Antibody Fv substitutions against an Acetobacter europaeus plasmid pAEU601 sequence

The target, encoded on plasmid pAEU601 of Komagataeibacter (Acetobacter) europaeus and possibly one domain of a larger protein, is: MTDRDFTITELAKQLDVSIPTVSRLLNQKADVSPEMAVRLEKVLHRSAESWMAMQASYSLEKARERLGVMKQVPA

The starting antibody Fv is: VH: QVQLKESGPGLVQPSQTLSLTCTVSGFSLTSYGVNWVRQATGRGLEWMGGVMFNGNTFYNSALKSRLTITRDTSKSQVFLKMHSLQSEDTATYYCARAGFFFTLGIFAMDAWGQGTTVTVSS VL: DIQMTQSPASLSASLGETVTIECRASEDIQNDLAWYQQKPGKSPQLLIYNADNLETGVPSRFSGSGSGTQYSLKINSLQSEDVASYFCQHDFQFPYTFGGGTKLELK

Predicted structure:
């Protein structure tokens, strides 16, 4: 595994977005949008579909917490 | 050098709560996630859940109702609590490092602890 | 949840042989698959990430391949130190799941 660290500045440059945009993602102030998922795929070599699936899992968990419900699991 | 080490009780009774600590060094919990994985004797590996670099937690659906993962980034520790232990929870418990945003999208668990054996005796 | 089916469950082979272990996902995991080696009495160790990338320090006789739902681990010229259990695992989405494992033994 290659030891590579992107700084926030470098990641923003590679993603072609502003530094505040990256900061909001890393600090949970913004969701991964489909456009961002495609940008992440290009830069980080992980599919947009994977980024969206993980975001959806997080967003659904947060929605269930706000509504006070548990995930329904088939028997 | 990257290291993870699990610690906790080796023997617990049914219905009790398991508490494990993963102490890490050589990396920051704000840069890497940590997963918990267990292995019953003679059985396969089971991903239990994890905490990501940003503190978000995710759980195996079969365990979610009784499992809580937390961390203290200033102490480089990740904690596992699991309620209502049964004999089938007897296993070796591992913590393992995983990446996310800053690891080039490499989420695989590239460093593992030695494991700690937990026996649930009736 | 994505289920991982691994075959065979056990495998015996001679030194110098080429062996292949198969892993099938219940859904397309888009190459988000890792292979782990667990030697007797030891913790698992990462061999391959993202389906076909060798982890640092892993011998080149190991290789991964596949796409979609079908993946393989191949060991060329089997060595005695390759006696281990091997597990595939997807990291496409939560929850992560492992295959059932393949125990590799020498004949």
């Amino acid at each position: 595994m290659t030891d590579r660290d992107f700084t926030i500045t470098e990641l923003a440059k590679q993603l072609d977005v502003s530094i505040p945009t990256v900061s909001r993602l890393l600090n949970q102030k913004a969701d991964v949008s489909p456009e961002m998922a495609v940008r992440l795929e290009k830069v980080l070599h992980r599919s947009a579909e994977s980024w969206m699936a993980m975001q959806a899992s997080y967003s659904l968990e947060k929605a269930r917490e706000r509504l006070g419900v548990m995930k329904q699991v088939p028997a | 050098q990257v290291q993870l080490k699990e610690s906790g009780p080796g023997l617990v009774q049914p219905s009790q709560t398991l508490s494990l600590t993963c102490t890490v060094s050589g990396f920051s919990l704000t840069s890497y996630g940590v997963n918990w994985v267990r292995q019953a004797t003679g059985r396969g590996l089971e991903w239990m859940g994890g905490v990501m670099f940003n503190g978000n937690t995710f759980y195996n659906s079969a365990l979610k109702s009784r499992l809580t993962i937390t961390r203290d980034t200033s102490k480089s520790q990740v904690f596992l609590k699991m309620h209502s232990l049964q004999s089938e929870d007897t296993a070796t418990y591992y913590c393992a490092r995983a990446g996310f945003f800053f690891t080039l999208g490499i989420f695989a668990m590239d460093a593992w602890g030695q494991g700690t054996t937990v026996t649930v005796s009736s | 949840d994505i289920q991982m089916t691994q075959s065979p469950a056990s495998l015996s082979a001679s030194l110098g042989e080429t062996v292949t272990i198969e892993c099938r996902a219940s859904e397309d995991i888009q190459n988000d698959l890792a292979w782990y080696q667990q030697k007797p009495g030891k913790s698992p160790q990462l061999l391959i990430y993202n389906a076909d990338n060798l982890e640092t320090g892993v011998p080149s006789r190991f290789s991964g391949s596949g796409s979609g739902t079908q993946y393989s681990l191949k060991i060329n010229s089997l060595q005695s130190e390759d006696v281990a259990s091997y597990f595939c695992q997807h990291d496409f989405q939560f929850p992560y799941t492992f295959g059932g494992g393949t125990k590799l033994e020498l004949k």

The site combines a largely hydrophobic helical surface (target Leu11, Leu26, Trp51 and Met54) with loops carrying Gln28, His45 and Arg46. Residues labelled heavy or light belong to the antibody, and each chain is numbered sequentially. All structures and effects on binding described here are computed, not measured.

The first variant changes heavy Asn56 to Phe, heavy Phe100 to Ser, heavy Asp110 to Val and light Asp32 to Trp. Asn56 hydrogen-bonds to target Gln28, Phe100 lies against Trp51 and Met54, Asp110 has no stable contact, and Asp32 forms a salt bridge with Arg46. The variant scores far below the starting design, which remains the working design. Its placement is too uncertain to assign contacts, though losing both aromatic packing and a charge pair could explain the drop.

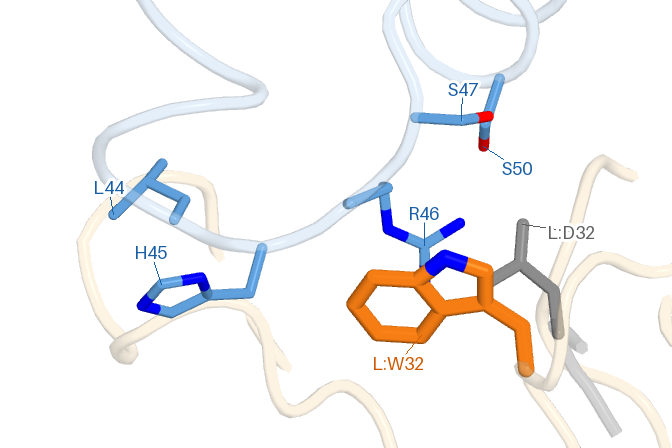
Light Asp32 to Trp near target His45, Arg46 and Ser50, with the old side chain gray, the new one orange and target residues blue. Throughout, dashed lines are the polar contacts of just the one model drawn; the text follows the consensus of the predictions, so the two can differ.

Light Glu55 to Ser alters a CDR-L2 residue with no stable target contact. Predicted binding is essentially unchanged, and the substitution is not kept. Serine makes no lasting contact either, suggesting that this position contributes little here.

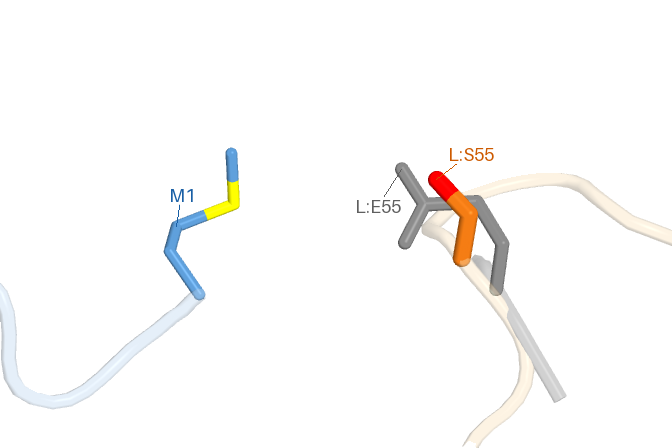
Light Glu55 to Ser, with target Met1.

Light Phe92 to Leu and light Phe94 to Ile replace two CDR-L3 rings. Phe92 rests on target Glu49 and Ser50, with a backbone hydrogen bond to Ser50, and Phe94 rests on Met54. The pair is predicted to weaken binding and is dropped. No reliable pose emerges, but the smaller, branched side chains may cover this helix less well.

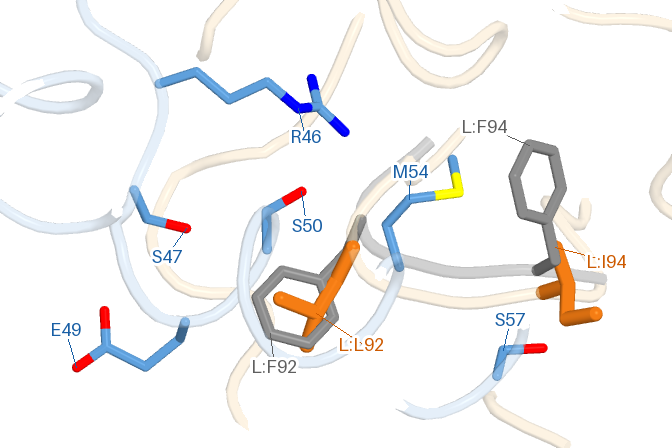
Light Phe92 to Leu and Phe94 to Ile, with target Glu49, Ser50 and Met54.

Heavy Asn54 to Gln lengthens a CDR-H2 residue that touches target Gln28 and hydrogen-bonds to it through the backbone. This variant is predicted to bind more tightly and becomes the working design. Gln54 keeps both interactions. Elsewhere, heavy Phe58 reaches target Ser57 and light Asn50 bonds to the His45 backbone, while heavy Asn56 loses its hydrogen bond to Gln28 and heavy Leu104 leaves Phe6. The gain may come from a small resettling of the interface.

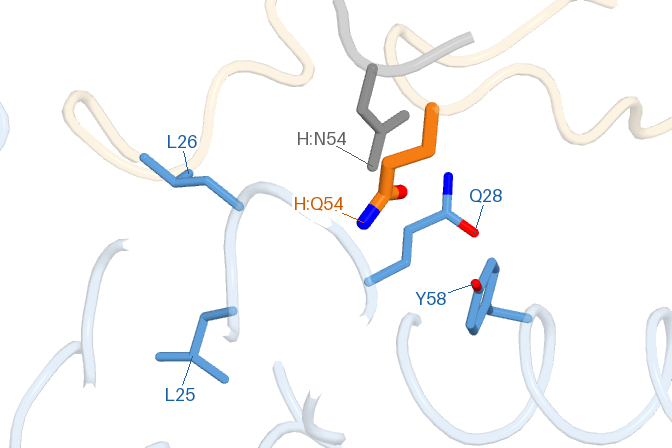
Heavy Asn54 to Gln, with target Leu26, Gln28 and Tyr58.

Light Tyr49 to Ile changes a framework residue that only grazes target Arg4. The variant scores below the working design and is set aside. Isoleucine has no stable contact, and light Asp32 gains a hydrogen bond to target Ser47. These small differences do not readily explain the loss.

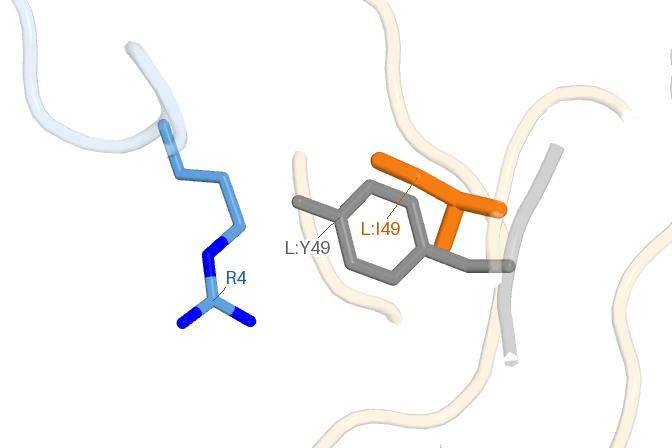
Light Tyr49 to Ile, with target Arg4.

Heavy Phe101 to Trp and heavy Phe107 to Met both fall in CDR-H3. Phe101 has no stable contact in the working design, whereas Phe107 lies against target Arg46, Trp51 and Met54. The variant scores about level, and neither substitution is adopted. Trp101 reaches Val32 and Trp51, while Met107 keeps Arg46 and Met54 but loses Trp51, so a gain and a loss may cancel.

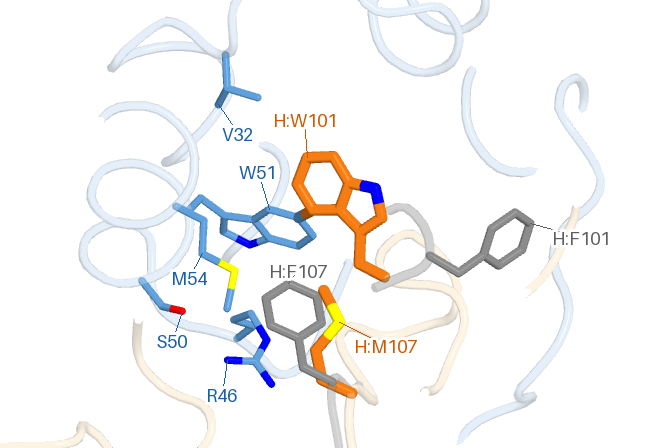
Heavy Phe101 to Trp and Phe107 to Met, with target Val32, Arg46, Trp51 and Met54.

Another variant combines light Asp32 to Trp with light Phe94 to Trp. Asp32 pairs with target Arg46 and now hydrogen-bonds to Ser50, and Phe94 touches Met54. It is predicted to bind much more weakly and is discarded. The pose is unresolved, and either the missing charge or the added bulk could be responsible.

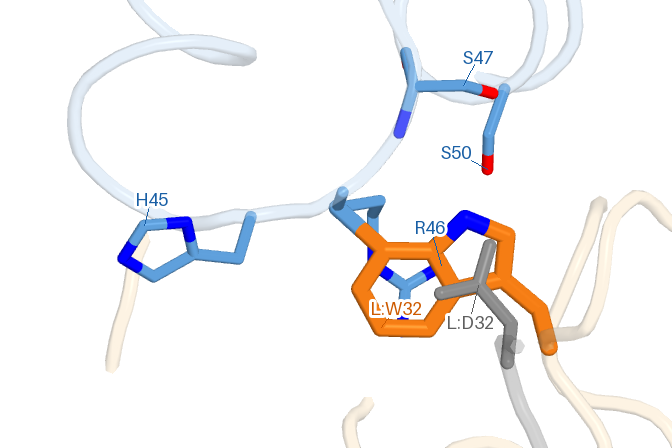
Light Asp32 to Trp, with target Arg46, Ser47 and Ser50.

Heavy Phe101 to Trp returns, this time with heavy Leu104 to Asp. Phe101 lacks a stable contact, and Leu104 only brushes target Leu44 and His45. Together they are predicted to strengthen binding, and both enter the working design. The pose shifts, and Trp101 settles against Leu25, Leu26, Val32, Leu40 and Trp51. Asp104 forms a salt bridge with Arg4 and a backbone-to-backbone hydrogen bond with His45. A larger ring suits the hydrophobic patch and a carboxylate suits its basic edge, but neither substitution is tested alone.

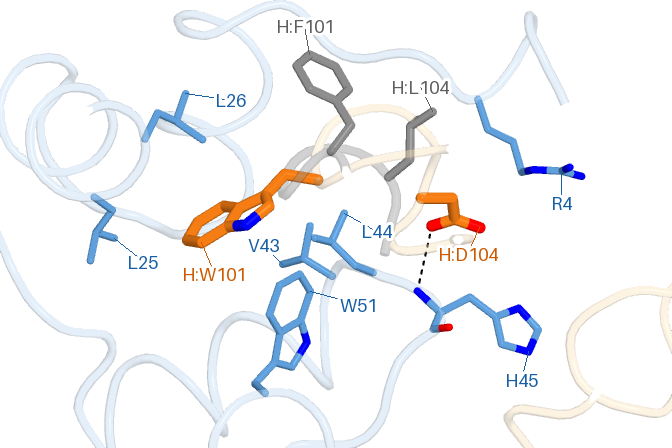
Heavy Phe101 to Trp and Leu104 to Asp, with target Arg4, Leu26, His45 and Trp51.

The next variant changes heavy Asp104 to Gly, heavy Ile106 to Glu, light Asp32 to Tyr and light Phe94 to Ile. The aspartates pair with target Arg4 and Arg46, respectively, while Ile106 touches Met1 and Phe94 touches Met54. It scores far below the working design and is not retained. With no dependable pose, the removal of both salt bridges is only a plausible cause.

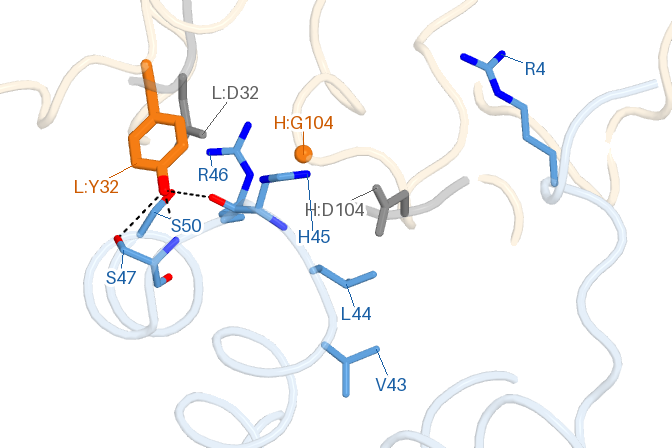
Light Asp32 to Tyr and heavy Asp104 to Gly, with target Arg4, His45 and Arg46.

Light Asp91 to Gln neutralizes a CDR-L3 residue that holds target Arg46 by a salt bridge and a backbone hydrogen bond. This single substitution is predicted to weaken binding greatly, so Asp91 stays. Glutamine preserves the hydrogen bond but not the salt bridge, which points to the negative charge as the important feature.

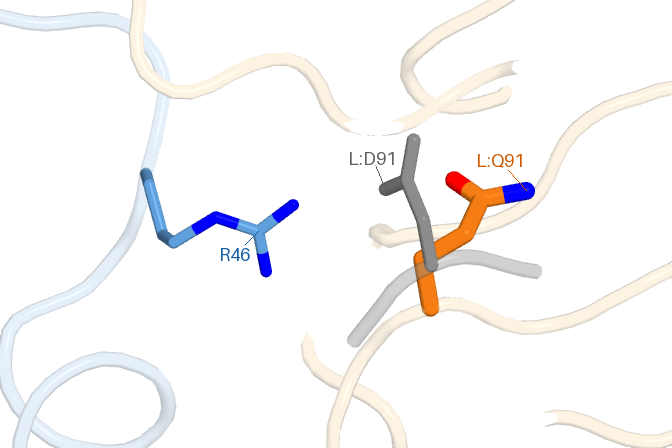
Light Asp91 to Gln, with target Arg46.

Heavy Ser31 to Tyr, heavy Phe58 to Met, heavy Ala98 to Ser and light Gln30 to His are made together. Ser31 and Ala98 have no stable contacts, Phe58 lies on target Ser57 and Tyr58, and Gln30 lies on Ser47 and Glu49. The variant scores above the working design and replaces it. Tyr31 and Ser98 also lack stable contacts, and His30 keeps the same neighbours. Met58 trades Tyr58 for Glu61, and heavy Lys64 regains the salt bridge with Glu61 that it had at the start. Flexible methionine may make room for that pairing, although no one substitution can be credited.

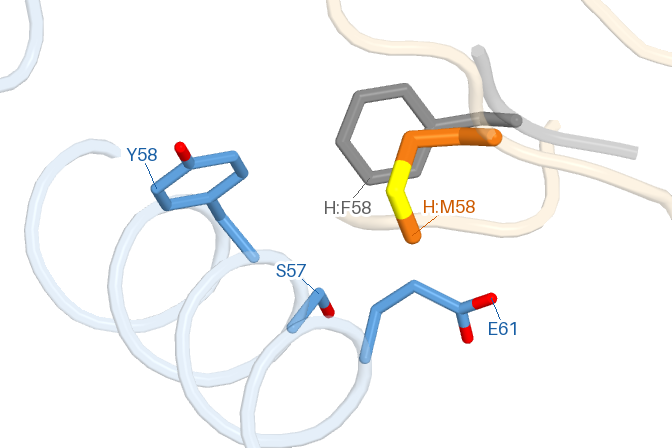
Heavy Phe58 to Met, with target Ser57, Tyr58 and Glu61.

Light Phe94 to Trp, now on its own, enlarges a ring that sits on target Met54 and Ser57. Predicted binding is much weaker, and phenylalanine is kept. Tryptophan touches the same residues, but heavy Gly105 loses its backbone hydrogen bond to Arg46. New contacts from heavy Ile106 to Trp51 and light Asp32 to Ser47 suggest that the larger ring pushes the neighbouring loops out of position.

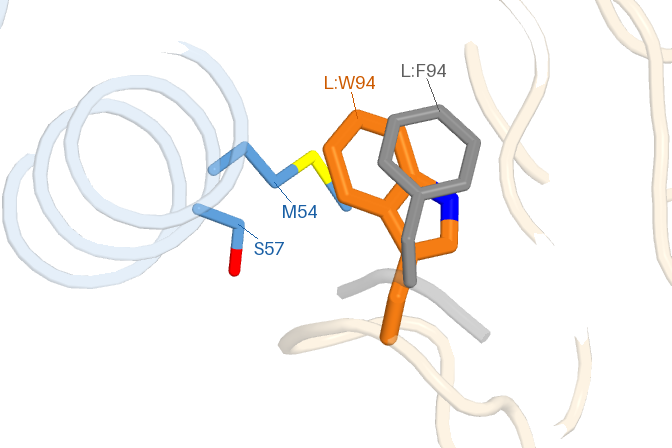
Light Phe94 to Trp, with target Met54 and Ser57.

A further variant changes heavy Phe102 to Ser, heavy Gly105 to Ser, light Gln93 to Ala and light Tyr96 to Ser. Phe102 covers target Leu11 and Leu26, Gly105 bonds to Arg46, Gln93 skims Ala53 and Met54, and Tyr96 rests on Met54. It scores far below the working design and is dropped. The pose moves, Ala93 stays peripheral, and none of the serines holds a stable contact. Lost aromatic packing and the lost backbone bond may both contribute.

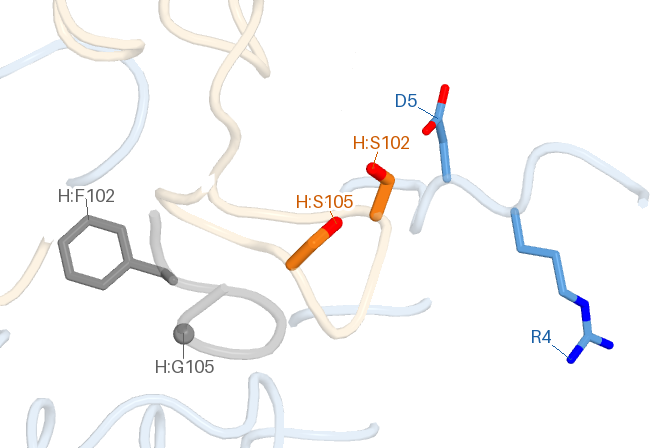
Heavy Phe102 to Ser and Gly105 to Ser, with target Arg4 and Asp5 and the old binder overlaid on the new pose.

Heavy Asn56 to Ser, Trp101 to Phe, Phe102 to Lys and Asp104 to Pro come next. Asn56 touches target Gln28 and Tyr58, Trp101 touches Trp51, Phe102 covers Leu11 and Leu26, and Asp104 now hydrogen-bonds to His45. The variant is predicted to bind more weakly and is not carried forward. In a shifted pose, Ser56 bonds to Gln28, Phe101 meets Leu26, Lys102 only grazes Asp3, Phe6 and Thr7, and Pro104 rests on Leu44. Charged lysine probably suits the leucine patch poorly, and proline cannot donate a backbone hydrogen bond.

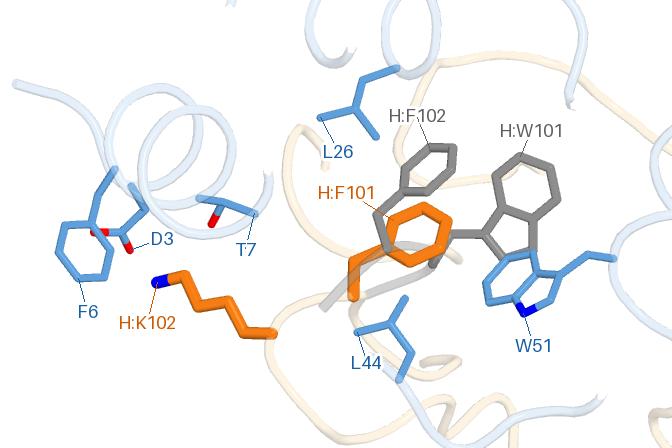
Heavy Trp101 to Phe and Phe102 to Lys, with target Asp3, Phe6, Leu26 and Trp51 and the old binder overlaid on the new pose.

Heavy Asp104 to Thr is paired with light Phe92 to Tyr. Asp104 bonds to target His45, and Phe92 lies along Glu49, Ser50 and Ala53. The variant scores below the working design, which stands. Thr104 contacts Asp5 instead of His45, Tyr92 loses Ala53, and heavy Lys64 comes close to the similarly charged target Arg64. Any of these could account for the decline.

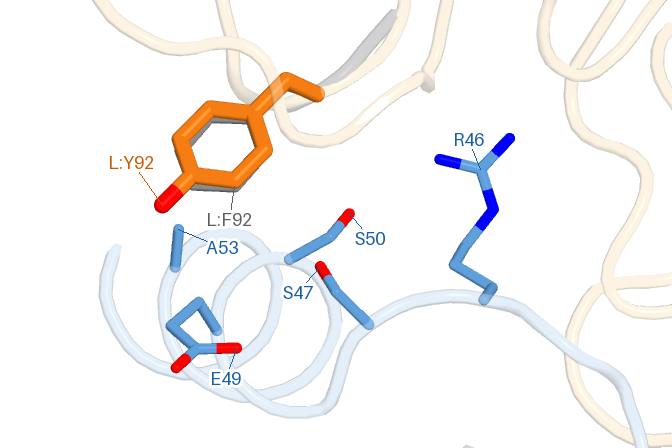
Light Phe92 to Tyr, with target Glu49, Ser50 and Ala53.

The best design overall carries heavy Tyr31, Gln54, Met58, Ser98, Trp101 and Asp104 with light His30. It is predicted to bind much more tightly than the starting design, with moderate confidence in the modelled interface.

Its sequence is: VH: QVQLKESGPGLVQPSQTLSLTCTVSGFSLTYYGVNWVRQATGRGLEWMGGVMFQGNTMYNSALKSRLTITRDTSKSQVFLKMHSLQSEDTATYYCARSGFWFTDGIFAMDAWGQGTTVTVSS VL: DIQMTQSPASLSASLGETVTIECRASEDIHNDLAWYQQKPGKSPQLLIYNADNLETGVPSRFSGSGSGTQYSLKINSLQSEDVASYFCQHDFQFPYTFGGGTKLELK

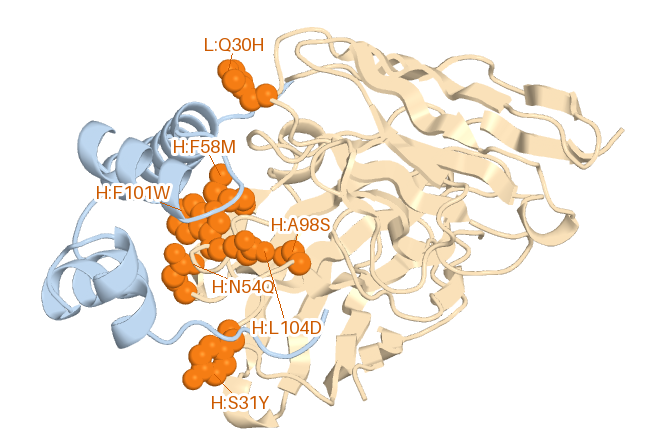
The final complex, with the target pale blue, the antibody pale orange and side chains that differ from the start as orange spheres.

The predictions favor negative charge around target Arg46, most clearly aspartate at light 91 and probably at light 32, with glycine at heavy 105 bonding through its backbone. They favor aromatic side chains at heavy 101, 102 and 107 over Leu11, Leu26 and Trp51, and at light 92, 94 and 96 along the helix bearing Ser50 and Met54. At the edges, they favor glutamine at heavy 54 beside Gln28, aspartate at heavy 104 beside His45, and heavy Lys64 opposite Glu61. The clearest changes to avoid are neutralizing light Asp91, enlarging light Phe94 to tryptophan and replacing light Tyr49 with isoleucine. Small or charged replacements for the contacting rings also appear unfavorable, though that evidence comes only from combined substitutions.